The starting design, a 125-residue nanobody, sat against the methionine-rich strands of a copper(I)-binding protein, held mainly by CDR2 and CDR3. All structures and effects on binding described here came from prediction, not from experiments. Residues are numbered sequentially along each chain, not by an antibody scheme.

Target: MNRVLRTALAAAILIVTPAFAHNGVVHLGPLNISVPFTRATLPNAPVGGGFFTVENTGTEADRLVSASSSVAKDIQIHSMAMEGDVMKMRELPDGLEIPAGETVVLSPGGFHLMFMGLNQAFVEGETVTVTLTFEKAGTVDVVLPVMTSAADAPAASEHAH

Starting design: EVQLVESGGGVVQPGGSLRLSCAASGFTVSGYLMYWYRQAAGIERELIASIDPLDYIFYVDSVKGRFTISRDNSENTMYLQMNSLRAEDTGLYYCAKPKDPYDVDDVSSEDFVYWGQGTLVTVSS

Folding the sequences together gives this model.
Amino acid sequence: MNRVLRTALAAAILIVTPAFAHNGVVHLGPLNISVPFTRATLPNAPVGGGFFTVENTGTEADRLVSASSSVAKDIQIHSMAMEGDVMKMRELPDGLEIPAGETVVLSPGGFHLMFMGLNQAFVEGETVTVTLTFEKAGTVDVVLPVMTSAADAPAASEHAH
Amino acid sequence: EVQLVESGGGVVQPGGSLRLSCAASGFTVSGYLMYWYRQAAGIERELIASIDPLDYIFYVDSVKGRFTISRDNSENTMYLQMNSLRAEDTGLYYCAKPKDPYDVDDVSSEDFVYWGQGTLVTVSS
């Protein structure tokens, strides 16, 4: 009973889905990625952050499973929350779920990307590009403007106009 | 070896200011989620402020607007600037560092961090 096989083959087709950035929103299938930014780092900082909002307009949940960038050796997906009387930061090795019809925010003090092993400082006024991989929607590049070290949001759409 | 040494405590009148320092060795302060705790007599230690490697800062409501956490990477030191001090701010102030920076097991706060010796702050009229 083996037909098997279908070994399918995944020919490793790297499907880079074209991203359409409109009004500062990056579209990837049913996902809308908005409010991208990072914070400036100290000159010798060991890590940097990545922040954005993902709206899932589809009918199925998706999952942010990994991220990569040329400015870091590795990127982890983290949560940060008060647990009892302690502020805790945890890696999410299985990624971050984006439920159907919902919006998930990555922000300082919450869910976020942690860029590890930086090869350069993040300098206010520059940009950092991150490649995001979603389990269902695929892969997309997102540009993170580098804001102040205290920023909670990007500058309001100055490049969109 | 991880070491944390607090300093800058003292006696001050209500409305006064103090600046606490947490000098660190054995690790780089800017790479970790760092904490300030305080302990008044007869009370368990309480978290009052934290700063993470991405410069996210948390304050409990009782100190927000009066205390400022910061760090200086060139001196490997974290600070707590305390302004508008009140009698209820009296206590022993500790800095702390998590034992595991990115995957902290769910144990009590005192079991999962390295502590300094503490520095005493007395606010008296």
């Amino acid at each position: 009973m083996n037909r098997v096989l279908r070994t399918a083959l995944a020919a490793a087709i790297l499907i880079v889905t074209p991203a359409f950035a409109h009004n500062g929103v990056v579209h990837l299938g049913p996902l809308n990625i908005s409010v991208p930014f990072t914070r400036a780092t100290l000159p010798n900082a060991p890590v940097g952050g990545g922040f954005f909002t993902v709206e899932n307009t589809g009918t199925e949940a998706d999952r942010l499973v990994s991220a990569s960038s040329s400015v870091a050796k590795d990127i982890q997906i983290h949560s940060m929350a008060m647990e009892g009387d302690v502020m805790k930061m945890r890696e999410l090795p299985d990624g971050l779920e984006i439920p159907a019809g919902e919006t998930v925010v990555l922000s300082p003090g919450g869910f976020h990307l942690m860029f590890m092993g930086l090869n350069q400082a993040f300098v206010e006024g520059e940009t950092v590009t991150v490649t995001l991989t979603f389990e269902k929607a695929g892969t997309v590049d997102v540009v993170l403007p580098v804001m102040t070290s205290a920023a909670d949001a990007p500058a309001a759409s100055e490049h969109a106009h | 070896e991880v070491q944390l040494v607090e300093s800058g405590g003292g006696v001050v009148q209500p409305g006064g200011s103090l600046r606490l320092s947490c000098a660190a060795s054995g690790f780089t302060v800017s790479g970790y989620l760092m904490y300030w705790y305080r302990q008044a007599a007869g009370i368990e230690r309480e978290l009052i402020a934290s700063i993470d490697p991405l410069d996210y800062i948390f304050y409990v409501d009782s100190v927000k607007g009066r205390f400022t956490i910061s760090r200086d990477n060139s001196e490997n030191t974290m600070y707590l600037q305390m302004n508008s001090l009140r009698a209820e701010d009296t206590g022993l102030y500790y800095c702390a560092k998590p034992k595991d920076p990115y995957d902290v097991d769910d144990v009590s706060s005192e079991d999962f961090v390295y502590w300094g010796q503490g520095t005493l702050v007395t606010v008296s009229s």

The binder's Leu54 nestled among target Val47, Gly48, Gly49, Phe51, His112 and Met114, while binder Leu33, Tyr35, Leu47, Asp52, Tyr56 and Phe58 together covered target Met80, Met82, Met87 and Met89. CDR3 ran along the target strand from Val86 to Glu91.

Trial 1, P53I/L54I/D105S, ranked far worse than the start. The variant could not be placed reliably, so its contacts were unknown. Branched isoleucine may have fitted the Leu54 site poorly, or losing proline may have loosened CDR2, but no change was isolated.

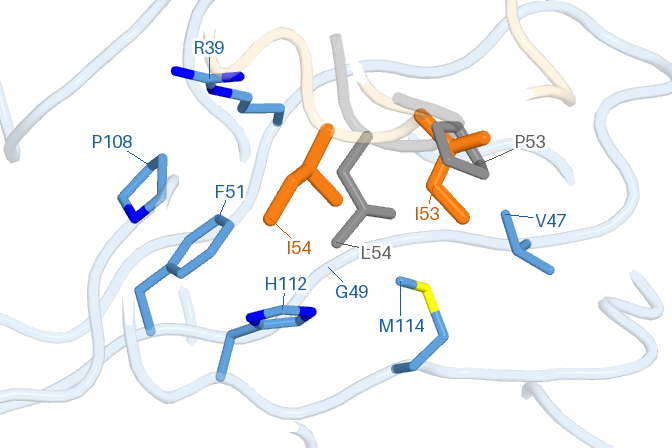
L54I and P53I near target Arg39, Val47, Phe51 and Met114, with old side chains gray, new ones orange and target residues blue. Each close-up shows one of several predicted models, with close polar atoms joined by dashes; some don't hold up in repeat predictions, and the text doesn't count them.

Trial 2 made D106L alone and came out far behind in the prediction. Binder Asp106 had only grazed target Lys88, yet the variant had no dependable pose. Losing a negative charge near a lysine might have mattered, but the contacts did not explain so large a drop.

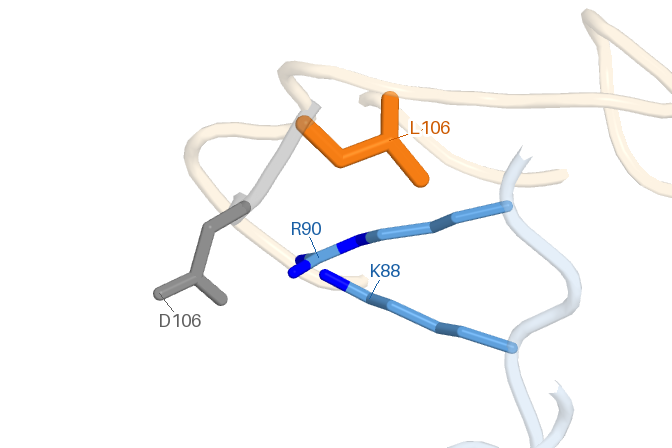
D106L beside target Lys88 and Arg90.

In trial 3, D103T/F112Y/V113L ranked better and became the working design. Binder Leu113 reached target Val86, where the shorter valine had made no steady contact. Tyr112 kept the phenylalanine's contacts with target Val86 and Lys88, Thr103 only brushed target Met89, and binder Ser109 gained a hydrogen bond to target Asp85. Better coverage of Val86 plausibly helped, though the changes shared the credit.

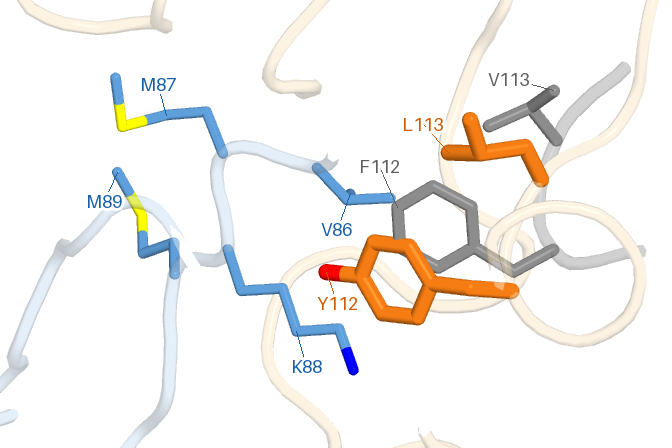
F112Y and V113L near target Val86 and Lys88.

Y35W/D55W/Y56R, in trial 4, brought a large predicted loss and no reliable placement. Binder Tyr35 had hydrogen-bonded to the backbone of target Met87, the Asp55 backbone had bonded to target Arg39, and Tyr56 had rested on target Met80, Pro108 and Gly109. The tryptophans may have crowded the interface, and arginine may have suited that uncharged patch poorly.

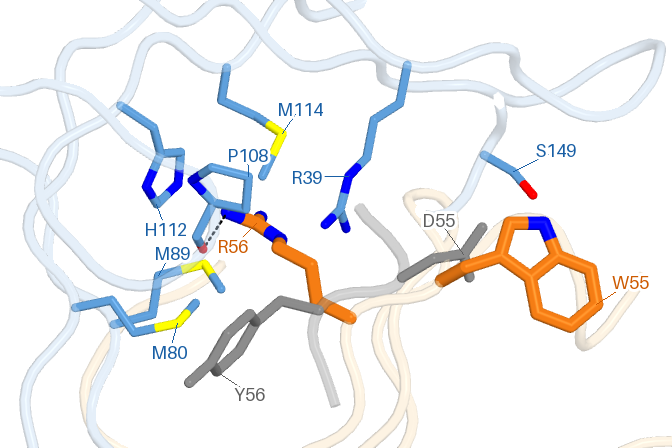
Y56R and D55W near target Arg39, Met80 and Pro108.

With Y32T/Y112F/L113A, trial 5 was predicted to bind more weakly. Binder position 32 made no steady contact either way. Ala113 no longer reached target Val86, Phe112 kept Val86 but lost target Lys88, and the Ser109 hydrogen bond disappeared. This supported a role for binder positions 112 and 113 without separating them.

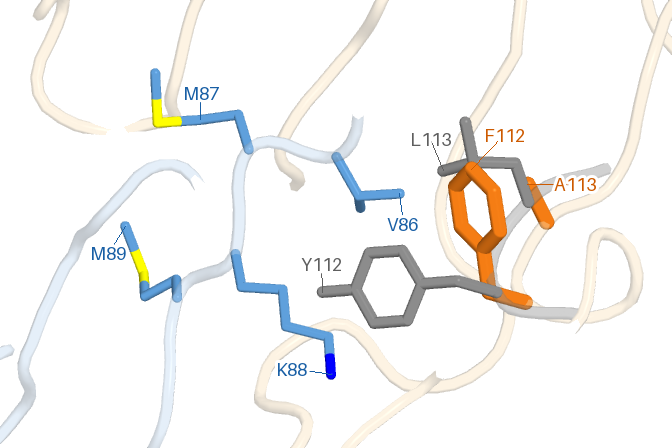
Y112F and L113A near target Val86 and Lys88.

Trial 6 applied D106L to the working design and ranked worse. Binder Leu106 made a backbone hydrogen bond to target Lys88, which the aspartate had only skimmed, but binder Ser109 lost its bond to target Asp85. The loop appeared to have shifted.

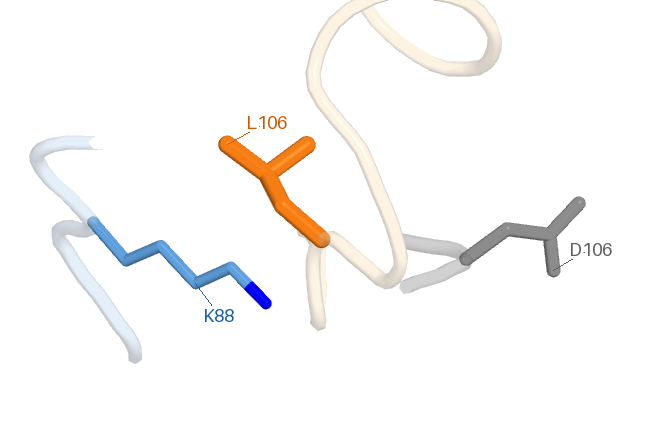
D106L beside target Lys88, with the old binder laid onto the new pose.

Trial 7, L33F/Y56F/F58K, fell far behind in the prediction, leaving the pose uncertain. Binder Leu33 had lain against target Met80, Met87 and Lys88, and Phe58 against target Met82 and Met87. Lysine would have put a charge on that greasy surface, although the bulkier ring at 33 or the missing hydroxyl at 56 could also have hurt.

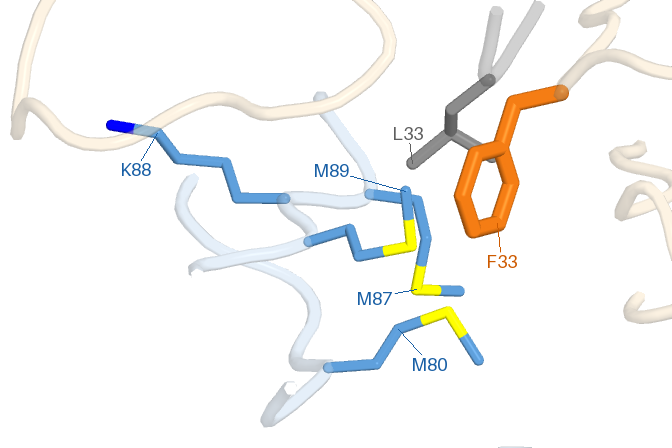
L33F among target Met80, Met87, Lys88 and Met89.

S50V gave a predicted gain in trial 8 and was carried forward. Binder Ser50 had scarcely reached target Met87, whereas valine settled against it, and binder Leu33 picked up target Met89. A small nonpolar side chain probably suited the methionine better than a hydroxyl did. The binder's Ser109 bond was lost here too, so that loss alone was unlikely to explain trials 5 and 6.

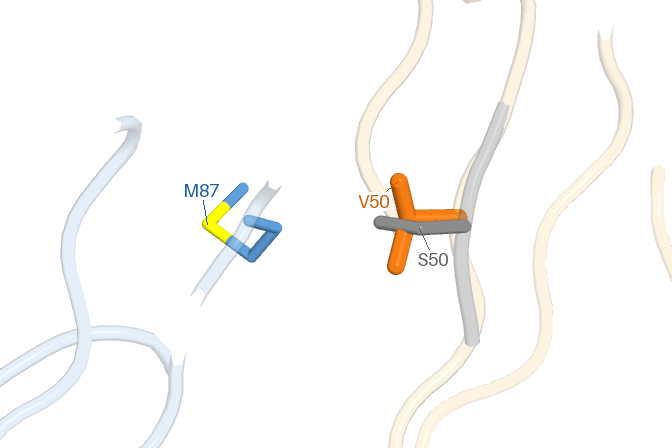
S50V beside target Met87.

Trial 9 combined D52L/F58V/D105W and ranked far worse, with no trustworthy pose. Binder Asp52 had contacted target Met80 and Met89, Phe58 had spanned target Met82 and Met87, and the Asp105 backbone had bonded to target Arg90. Valine may have been too short to replace the ring, but either aspartate could also have been needed.

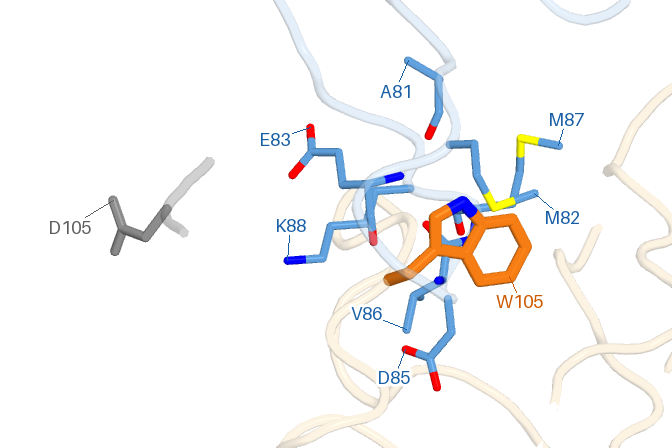
D105W near target Met82, Glu83, Asp85 and Lys88, with the variant laid onto the earlier design's pose.

In trial 10, S30Y/Y35G/Y56F was predicted to bind far more weakly. Binder Tyr30 added target Leu42 and Ala45 to the serine's contact with Pro46, and Phe56 kept the tyrosine's partners. Gly35, however, lost its hold on target Val86 and Met87, hydrogen bond included, while binder Leu33, Tyr37 and Leu47 lost target Met80, Asp85 and Met82, respectively. Removing Tyr35 was the likeliest cause.

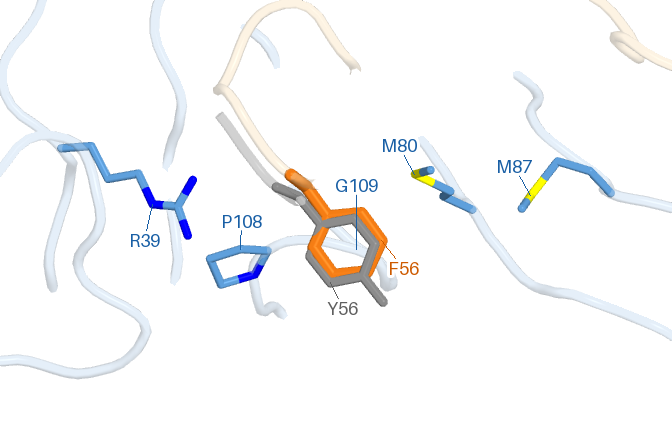
Y56F near target Met80, Pro108 and Gly109.

Y56K alone, in trial 11, produced a large predicted loss, and the binder could not be placed with confidence. The tyrosine ring had offered a flat face to target Met80, Pro108 and Gly109. A flexible, charged lysine presumably could not replace it, and nearby target Arg39 may have repelled it.

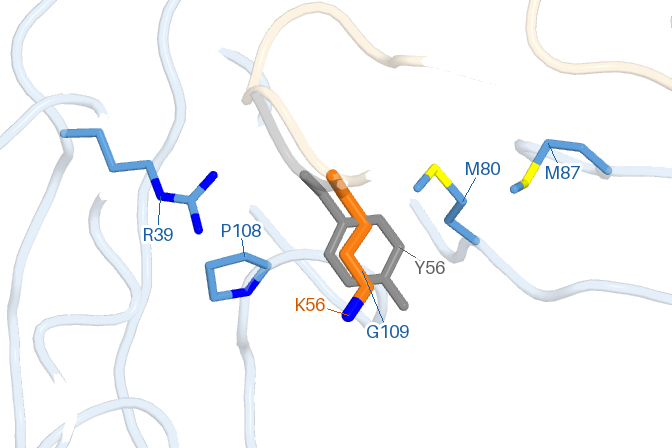
Y56K near target Arg39, Met80, Pro108 and Gly109.

Trial 12, S109A, ranked about level with the working design and was not kept. Binder Ser109 had lightly touched target Asp85 and Val86, and alanine made no steady contact. New contacts from binder Thr103 and Val104 to target Glu91 and Pro93 brought no net benefit. The serine hydroxyl seemed dispensable.

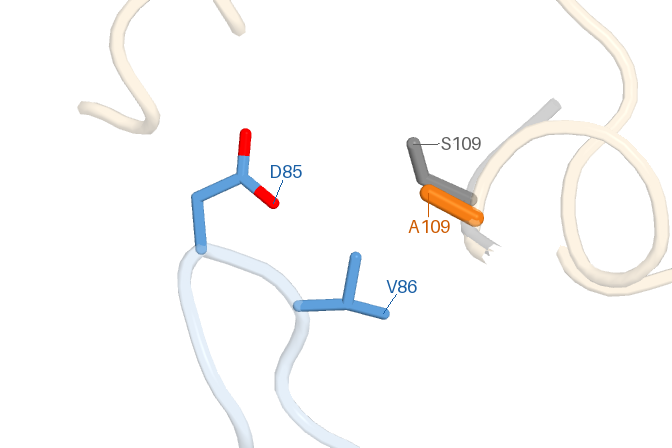
S109A beside target Asp85 and Val86.

P53K put trial 13 far behind in the prediction, without a credible pose. Binder Pro53 had only glancing contact with target Val47 and Met89. Proline may have shaped the loop that presented Leu54, or lysine may have been too large and charged for these nonpolar surroundings.

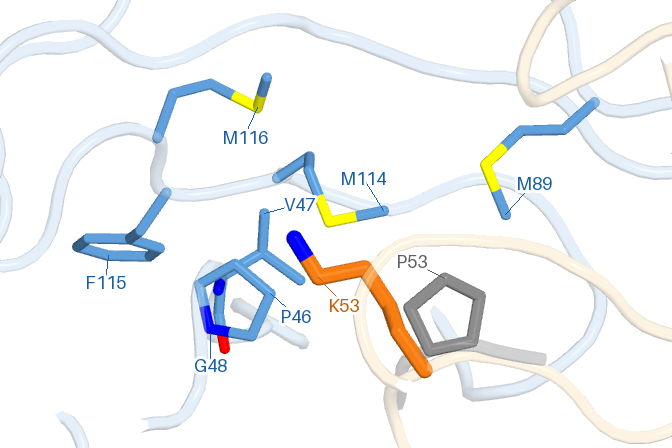
P53K near target Val47, Met89 and Met114, with the variant laid onto the earlier design's pose.

Trial 14, D100R/T103W/D106L, was predicted to bind more tightly and became the working design. Binder Trp103 kept the threonine's backbone pairing with target Met89 and its contact with Arg90, extended the pairing to Glu91, and spread over Val86 and Lys88. A broad indole can cover the aliphatic stems of lysine and arginine. Binder Asp111 gained a salt bridge to target Lys88, while binder Tyr112 lost its contacts. Leu106 gave up a salt bridge with target Arg90 but removed a like charge near target Glu83, and Arg100 made no steady contact. Tryptophan looked the main contributor, though it was not isolated.

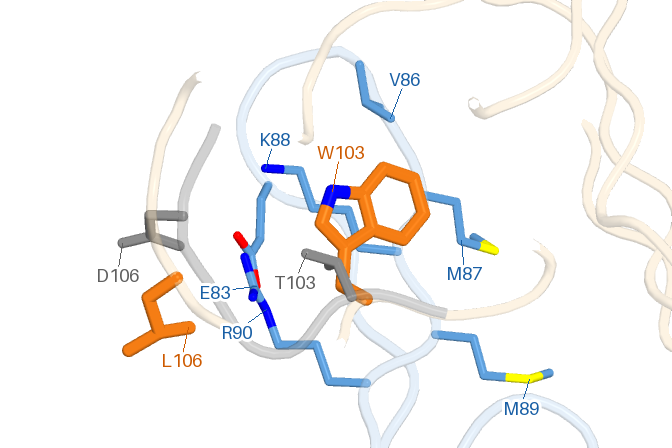
T103W and D106L near target Glu83, Val86, Lys88 and Arg90.

In trial 15, Y56F/P101E/W103T ranked worse. Binder Thr103 only skimmed target Met89, Arg90 and Glu91, and the Asp111 salt bridge vanished. Phe56 traded target Met87 for Met80, while Glu101, like the proline, hardly touched target Met89. The loss was consistent with Trp103 securing the strand pairing.

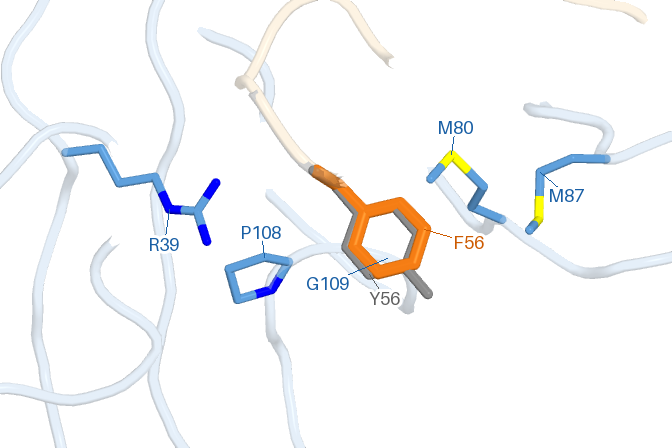
Y56F near target Met80, Met87, Pro108 and Gly109.

Trial 16, V50S/D52N/W103T, came out far behind in the prediction. Binder Ser50 fell back from target Met87, and Thr103 again lost the backbone pairing. Asn52 gained a hydrogen bond to the backbone of target Pro108 but lost target Met89. Weakening both the methionine cover and the strand pairing probably explained the size of the drop.

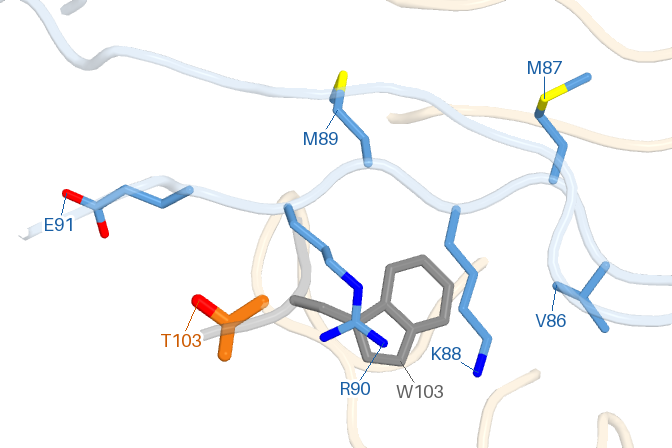
W103T along the target strand from Val86 to Glu91.

The best design was that of trial 14, which carried S50V/D100R/D103W/D106L/F112Y/V113L relative to the start. It ranked far better than the start, and its interface was predicted with confidence.

Final design: EVQLVESGGGVVQPGGSLRLSCAASGFTVSGYLMYWYRQAAGIERELIAVIDPLDYIFYVDSVKGRFTISRDNSENTMYLQMNSLRAEDTGLYYCAKPKRPYWVDLVSSEDYLYWGQGTLVTVSS

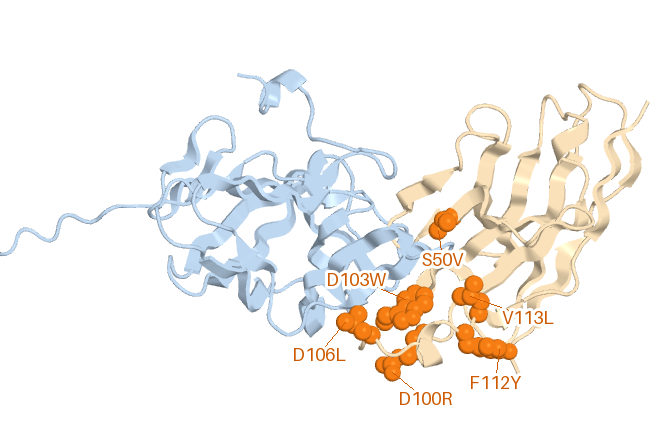
The whole final complex, with the target pale blue, the binder pale orange and side chains that differ from the start as orange spheres.

The predictions favored a largely nonpolar cover for target Met80, Met82, Met87 and Met89: binder leucines at 33 and 47, valine at 50, and aromatic rings at 35, 56 and 58, with Tyr35 also bonding to the target backbone. In CDR2 they favored keeping Asp52, Pro53 and Leu54, the last seated by target Val47 and Met114. In CDR3 they favored Trp103 paired along the target strand, supported by Tyr102, an acidic Asp111 facing target Lys88, and Leu113 on target Val86, though these preferences rested on contacts and combined changes. The clearest things to avoid in the binder were lysine at 53 or 56 and D106L on its own. Removing the ring at 35 or 58 also accompanied large predicted losses.